# Edits to a minibinder against an Arsenicicoccus DUF2505 protein

The target was the DUF2505 domain-containing protein from Arsenicicoccus.

Target sequence: MVSWPRRGRPRPTPTLTRPDVERLGLARQDRVLAVLEAPSSDLRLVITQHQLVLLPDVGTPVARPWHLVDRGAWSREDDALTVTWVDGSAAWRFALPEPDATALAALRERVQASVITHHDVKVHGGRGSVRVVVRNDLATREVLVQTLYGQGVVAGDPAVERAVASATAELRDAVGLPPQD

Starting binder sequence: MIILKKKEIEKLIEESLKKIIKELGIKNPKELFKKLPEIKKKLQKELRKKLGKPEDEPIKMSLFMGKKGGEDFIVILYEDFKFKIPFSELLKNN

Folding the sequences together gives this model.
């Protein structure tokens, strides 16, 4: 059991001005949970209940829902945060030599909150893996199924796609989604 | 003062970055990542000149790296524009 204050922590947004919050354009039910500052890049990553937002000093923020995030990982070796996506978008990489640990934890927690379940499928004779993941759109509660191809896996290989289809059907059934045609 | 379309601004940024990368002797994406703050300062200075702005007028921009398919990109956020320029493109001669 981890012993720490469970509540009473102030809002994790001490560096967002009222104009900053206005620029975020958050939905009524959304809330800022934490901010990762990347001062050498003149931007902030805003962790909200529903989405990850790239907030530059000027211009339009870039918001992505948590279910599109594959992984957010900080490397002390590189002093870099890398965010990868499930939709084939280019990974983001930011210089963060001393990131706020609480904000990193919030980022990881939000990604995990969007994961309902998953099934790992071995392919290529056990040399590769595909993960079928059931995600939740945290804003709308929509349930979505995603396929994450592991390194070296040939997407489009008939055996791989048959295994993926079988795992997808199992997971859809398990979470109460209708069968796909 | 000069007002440009997105594609014209992108060309100015790309040309300026090619010049800066050559001046700094940057040969690979790791060196690019390490020198982003210096690159940003130099790029701001070049854009002020090319846009005909006073030397003391701030140009606000954000720079970070992107990666897809084993290729590294520099990502530039300037005004309401987002530009993604492959590192391989930045090594080419004009």
């Amino acid at each position: 059991m981890v012993s720490w204050p469970r509540r009473g922590r102030p809002r994790p947004t001490p560096t967002l001005t009222r104009p900053d919050v206005e620029r975020l354009g958050l939905a009524r039910q959304d809330r800022v949970l934490a901010v990762l500052e990347a001062p050498s890049s003149d931007l902030r990553l805003v962790i909200t209940q529903h989405q990850l937002v790239l907030l530059p000093d000027v211009g339009t923020p870039v918001a992505r829902p948590w279910h599109l995030v594959d992984r957010g990982a900080w490397s002390r070796e590189d002093d870099a945060l890398t965010v990868t996506w499930v939709d084939g978008s280019a990974a983001w990489r930011f210089a963060l030599p001393e990131p706020d640990a609480t904000a990193l934890a919030a980022l990881r927690e939000r990604v995990q909150a969007s994961v309902i379940t998953h099934h790992d499928v071995k392919v290529h004779g056990g040399r590769g893996s595909v993960r079928v993941v059931v995600r939740n759109d945290l804003a709308t509660r929509e349930v979505l199924v995603q396929t994450l191809y592991g390194q070296g896996v040939v997407a489009g290989d008939p055996a791989v796609e048959r295994a993926v289809a079988s795992a997808t059907a199992e997971l859809r059934d398990a979470v109460g989604l209708p069968p796909q045609d | 003062m000069i007002i440009l379309k997105k594609k014209e601004i992108e060309k100015l940024i790309e040309e300026s970055l090619k010049k800066i990368i050559k001046e700094l002797g940057i040969k690979n994406p790791k060196e690019l990542f390490k020198k982003l703050p210096e690159i940003k300062k130099k790029l701001q200075k070049e854009l002020r000149k090319k846009l005909g702005k006073p030397e003391d007028e701030p140009i606000k921009m954000s720079l970070f790296m992107g990666k897809k398919g084993g290729e590294d990109f520099i990502v530039i956020l300037y005004e309401d524009f987002k530009f993604k320029i492959p590192f391989s493109e930045l090594l080419k001669n004009n």

All structures and effects described here came from computation, and none was measured in an experiment.

## Phe33 to Arg

The first variant changed Phe33, in the binder's second helix, to Arg. The Phe ring had rested against target Ala80, Arg93, Phe94 and Ala95, all in strands. Computed binding went down sharply relative to the starting design, which remained the parent, the best design so far and the basis for the next edit.

The variant could not be placed reliably on the target. Arg probably suited this patch poorly because it replaced a flat, nonpolar surface with a positive charge near target Arg93.

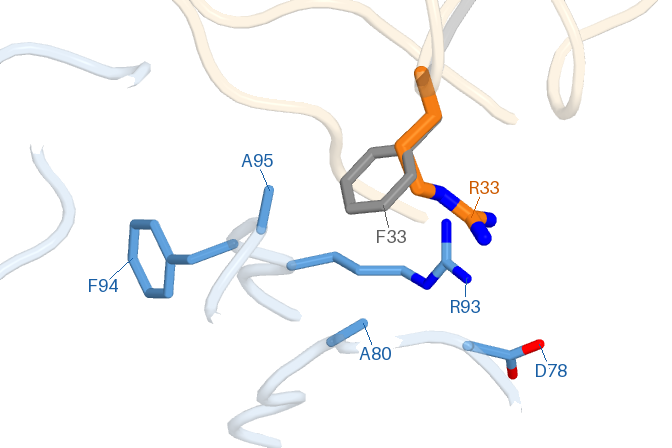
Binder Phe33 to Arg is overlaid on the parent's pose, with the old side chain gray, the new one orange, and target residues including Ala80, Arg93, Phe94 and Ala95 blue. Only one of the repeated predictions is pictured each time, with dashes for its possible hydrogen bonds; only those that persist from model to model count as bonds in the text.

## Phe64 to Glu and Glu79 to Tyr

This variant combined Phe64 to Glu, in the binder's first strand, with Glu79 to Tyr, in a loop. Phe64 had nestled among target Leu43, Leu54, Trp92 and Phe94, whereas Glu79 only grazed target Val58, Gly59 and Thr60. The pair scored far below the parent.

No dependable model of the complex emerged. Burying a carboxylate among hydrophobic side chains is costly, which made Glu64 the likelier cause, although the effect of Tyr79 was not isolated.

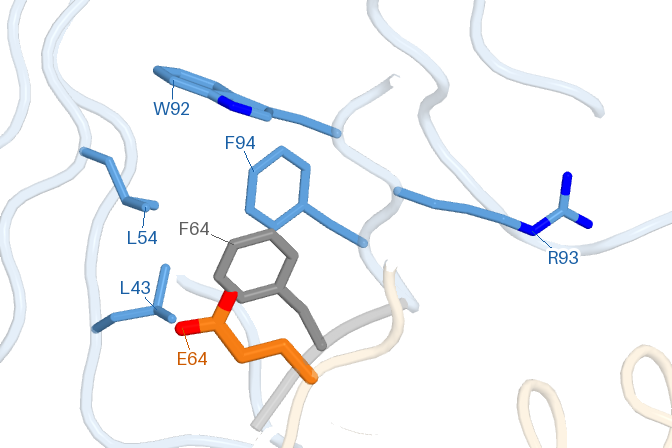
Binder Phe64 to Glu is shown with target Leu43, Leu54, Trp92 and Phe94.

## Phe33 to Glu and Phe64 to Glu

Binder Phe33 and Phe64 both became Glu. Their rings had covered neighboring patches that shared target Phe94. The calculation strongly disfavored the variant and left its placement uncertain. Two largely nonpolar patches would have faced charged groups that prefer water, a plausible reason for the loss.

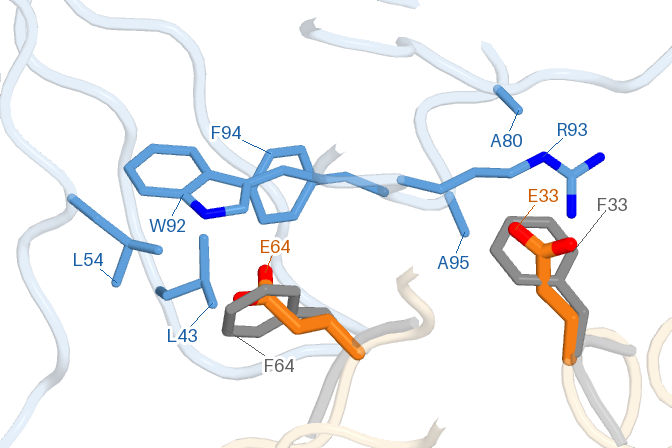
Binder Phe33 to Glu and Phe64 to Glu are overlaid on the parent's pose near target Leu43, Leu54, Ala80, Trp92 and Phe94.

## Leu63 to Ile

Binder Leu63, in the first strand, was changed to Ile. Its contact had been a hydrogen bond from its backbone to target Ser41. Computed binding went up greatly, and this variant became the parent.

Ile63 kept that bond and added a backbone-to-backbone hydrogen bond with Ser41, while binder Ser62 lost its bond to the Ser41 backbone. Ile branches at the beta carbon and favors extended strands more than Leu does, so it may have helped by holding the main chain in a good geometry for pairing.

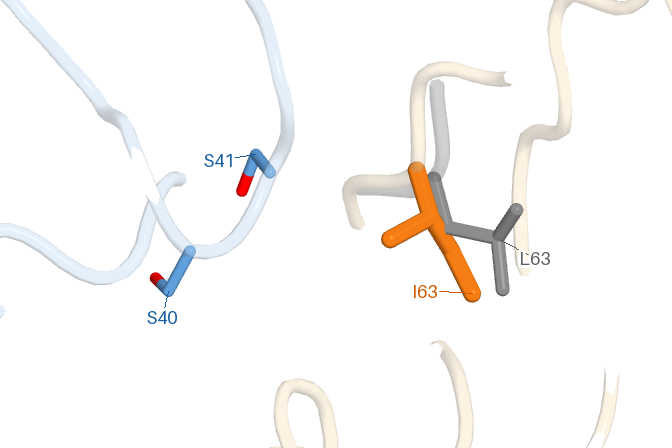
Binder Leu63 to Ile is shown beside target Ser40 and Ser41.

## Phe64 to Glu

With Ile63 in place, binder Phe64 to Glu was made alone, removing the ring that lay against target Leu43, Leu54, Trp92 and Phe94. The result was far inferior by the score.

The bound arrangement was too uncertain to interpret. Still, this edit was enough by itself to cause a large predicted loss, supporting the inference that the hydrophobic cluster could not accommodate a carboxylate.

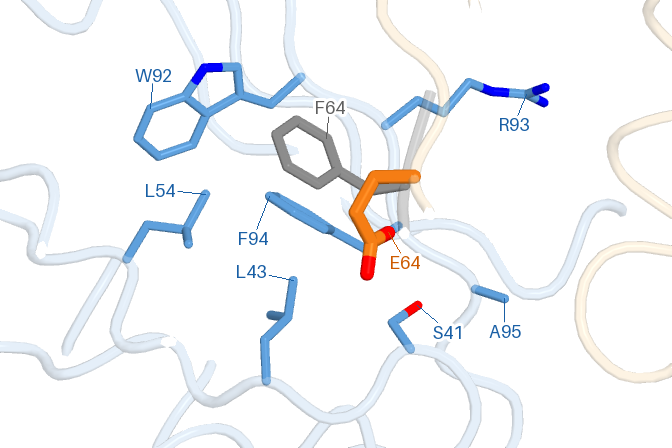
Binder Phe64 to Glu is overlaid on the parent's pose among target Leu43, Leu54, Trp92 and Phe94.

## Lys40 to Arg and Phe64 to Pro

The next binder edits were Lys40 to Arg and Phe64 to Pro. Lys40, in the second helix, had touched target Ser41 and formed a salt bridge with target Asp42, while Phe64 occupied the hydrophobic cluster. Together they were predicted to weaken binding severely.

No trustworthy contacts could be assigned. Because Arg preserves the positive charge, suspicion fell mainly on Pro, which lacks both the aromatic ring and the backbone NH used in strand pairing.

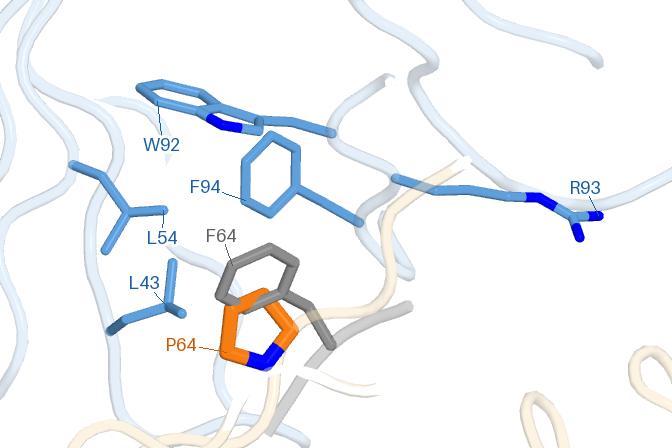
Binder Phe64 to Pro appears with target Leu43, Leu54, Trp92 and Phe94.

## Phe64 to Ile

Binder Phe64 to Ile put an aliphatic side chain where the ring had met the target's Leu43, Leu54, Trp92 and Phe94. This variant scored far below the parent and had no well-defined position on the target.

Hydrophobicity alone was apparently insufficient. Ile is shorter than Phe and has no flat face, so it probably could not reach across the cluster or pack as well against its aromatic members.

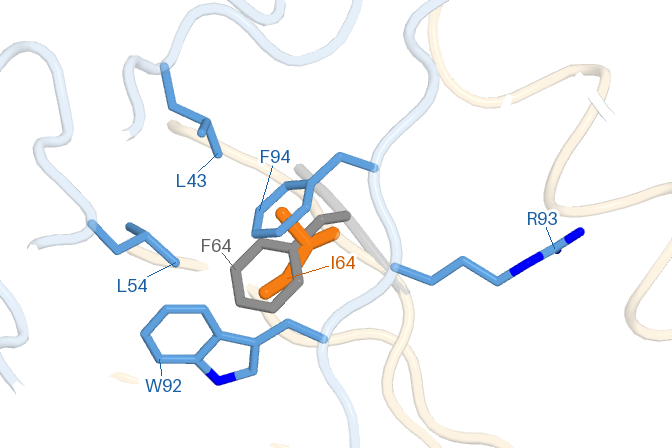
Binder Phe64 to Ile is drawn among target Leu43, Leu54, Trp92 and Phe94.

## Phe64 to Ala and Met65 to Phe

Two adjacent binder residues changed together, Phe64 to Ala and Met65 to Phe. The former had filled the cluster, and the latter had paired its backbone with that of target Arg93. Computed binding dropped steeply.

The complex could not be modelled with confidence. Consecutive side chains in a strand point to opposite faces, so a ring at position 65 was unlikely to replace the one removed from 64.

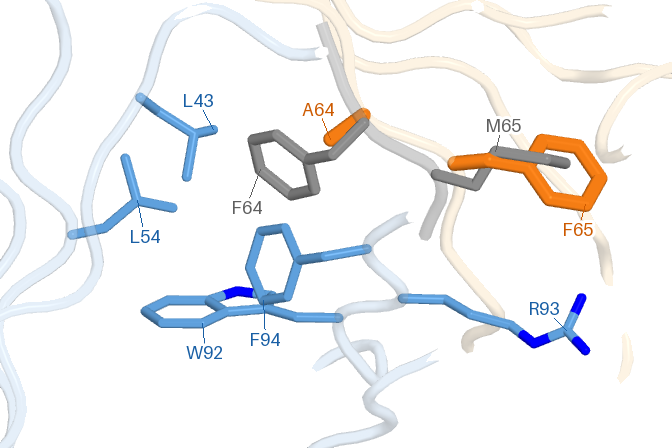
Binder Phe64 to Ala and Met65 to Phe are overlaid on the parent's pose with target Leu43, Leu54, Trp92, Arg93 and Phe94.

## Lys40 to Ser and Phe64 to Ala

Lys40 to Ser and Phe64 to Ala shortened the binder side chains that had engaged target Asp42 and the hydrophobic cluster, respectively. The combination was heavily disfavored by the calculation, with no reliable bound structure. Ser cannot form a salt bridge and Ala would leave most of the ring's space empty, so either edit could have contributed.

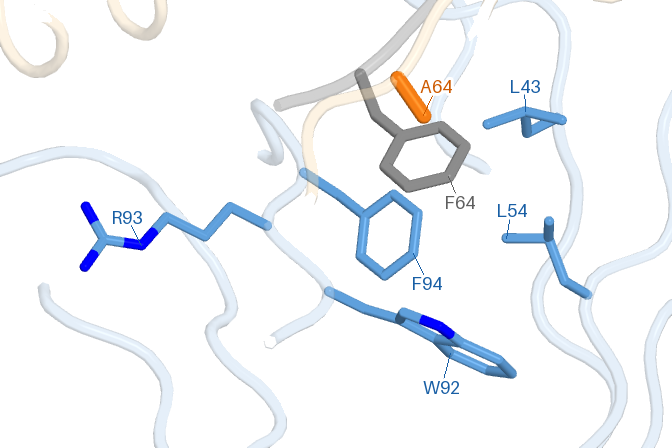
Binder Phe64 to Ala is shown against target Leu43, Leu54, Trp92 and Phe94.

## Gln44 to Lys and Lys82 to Phe

This variant joined Gln44 to Lys, in the binder's second helix, with Lys82 to Phe, in its third strand. Gln44 had only brushed target Asp42, and Lys82 had made no consistent contact. The pair scored above the parent, and both edits were carried forward.

Lys44 formed a salt bridge with target Asp42, and Phe82 settled against target Val62. Binder Lys40 also gained hydrogen bonds to the backbone of target Pro39 and Ser40, while binder Pro37 lost contact with Ser40. Better charge pairing and added nonpolar packing were both plausible causes, and neither edit could be credited alone.

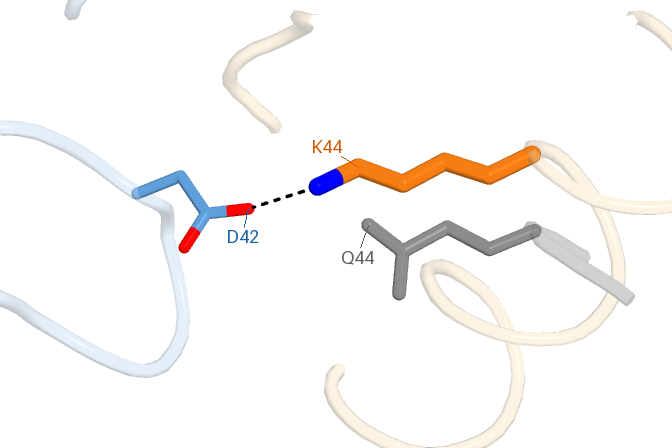
Binder Gln44 to Lys is shown with target Asp42.

## Ile63 to Lys

Binder Ile63, whose backbone had hydrogen bonded to target Ser41, was changed to Lys. The edit was predicted to weaken binding greatly, and the binder's placement became unclear.

Lys has the same backbone groups as Ile, so the side chain evidently mattered too. Being flexible and unbranched, it may have supported the strand less well, and its charge may have added a penalty.

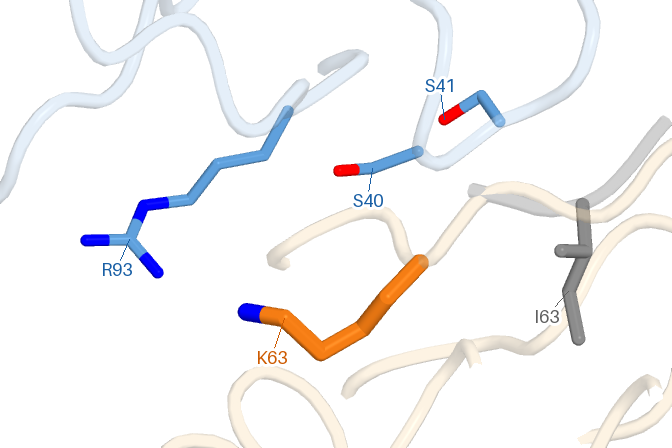
Binder Ile63 to Lys is overlaid on the parent's pose near target Ser40, Ser41 and Arg93.

## Phe64 to Trp

Phe64 to Trp enlarged the binder's aromatic group facing target Leu43, Leu54, Trp92 and Phe94. By the score, the variant was far inferior to the parent.

No convincing bound structure was obtained, but the double ring may have been too bulky. Together with the Glu, Pro, Ile and Ala variants, this suggested a site closely matched to the size and shape of Phe.

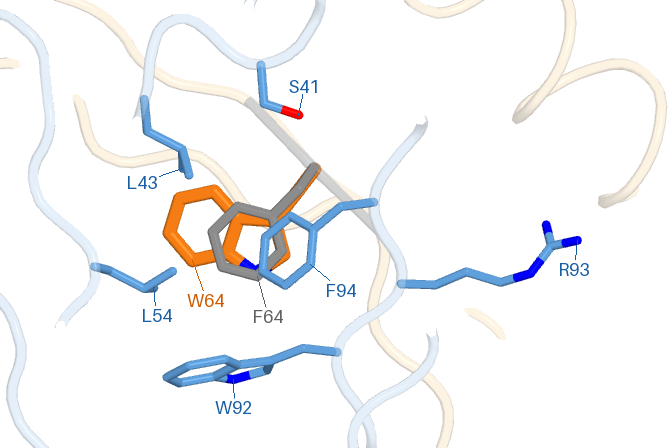
Binder Phe64 to Trp appears among target Leu43, Leu54, Trp92 and Phe94.

## Lys84 to Glu

Lys84 to Glu reversed a charge in the binder's third strand, where Lys had made only glancing contact with target Ala90. The calculation favored this variant, and it became the parent.

Glu84 touched Ala90 just as lightly, so the contacts did not explain the gain. One possibility was a better charge balance on the lysine-rich binder.

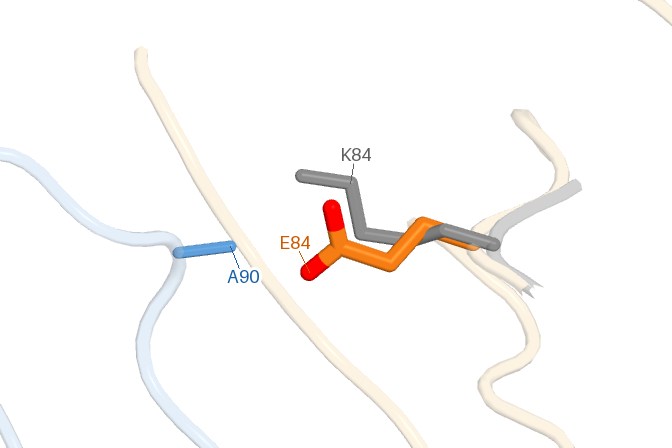
Binder Lys84 to Glu is shown near target Ala90.

## Leu77 to Arg

Leu77, in the binder's second strand, was changed to Arg. In the parent it had leaned on target Leu54, Pro56 and Val62. Computed binding went down by a wide margin.

Arg77 instead lay against target Thr60 and hydrogen bonded to its backbone, while binder Asp80 lost its own bond to that backbone. The variant had thus given up nonpolar packing and merely exchanged one polar contact for another, which likely accounted for the loss.

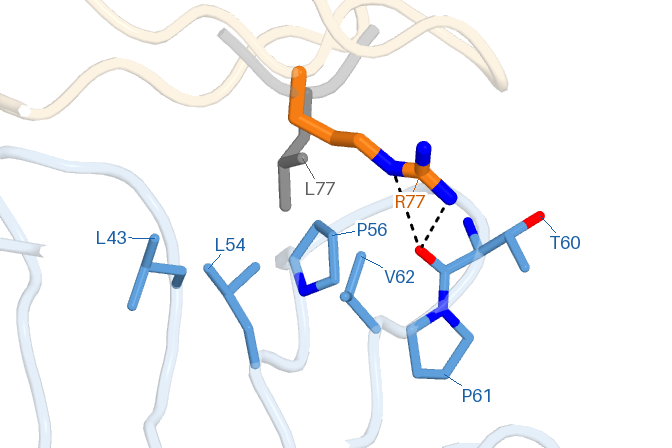
Binder Leu77 to Arg is drawn with target Leu54, Pro56, Thr60 and Val62.

## Ile63 to Thr

Ile63 to Thr placed a smaller, polar side chain on the binder residue whose backbone paired with target Ser41. Computed binding was essentially unchanged, and the parent kept Ile.

Thr63 preserved the hydrogen bonding to Ser41, although binder Lys40 lost its bond to target Pro39. Thr and Ile are beta-branched, whereas Leu and Lys are not, so branching seemed more important here than hydrophobicity.

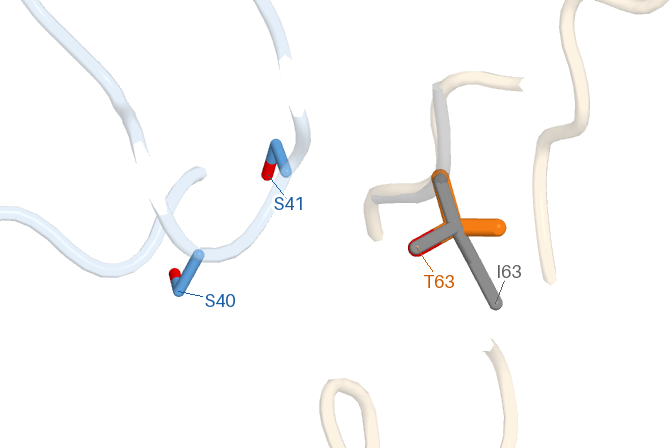
Binder Ile63 to Thr is shown beside target Ser40 and Ser41.

## The final design and what the target wants

The best design carried Leu63 to Ile, Gln44 to Lys, Lys82 to Phe and Lys84 to Glu. It scored far above the start, and its interface was predicted with confidence.

Final binder sequence: MIILKKKEIEKLIEESLKKIIKELGIKNPKELFKKLPEIKKKLKKELRKKLGKPEDEPIKMSIFMGKKGGEDFIVILYEDFFFEIPFSELLKNN

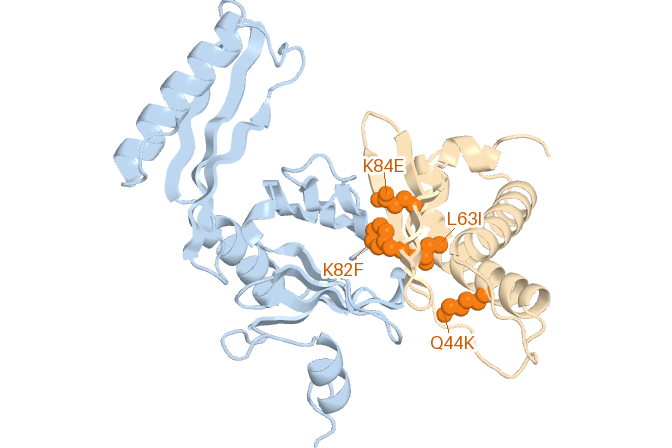
The final complex is shown with the target pale blue, the binder pale orange, and side chains that differ from the start as orange spheres.

The predictions favored a binder strand held to the target by backbone hydrogen bonds, from binder positions 63, 65 and 67 to target Ser41, Arg93 and Ala91, with beta-branched Ile or Thr at 63. They also favored nonpolar anchors on the binder: Phe64 among target Leu43, Leu54, Trp92 and Phe94, Phe33 on the patch around target Ala80 and Ala95, and Leu77 against target Leu54, Pro56 and Val62.

Around that core, the preferred binder offered Lys40 and Lys44 to target Asp42 and Phe82 to target Val62, although Lys44 and Phe82 were assessed only together. Glu was favored over Lys at binder position 84 for reasons that remained unclear. The calculations argued against Arg at 33 or 77, Lys at 63, and every replacement tried for Phe64, even hydrophobic or aromatic ones.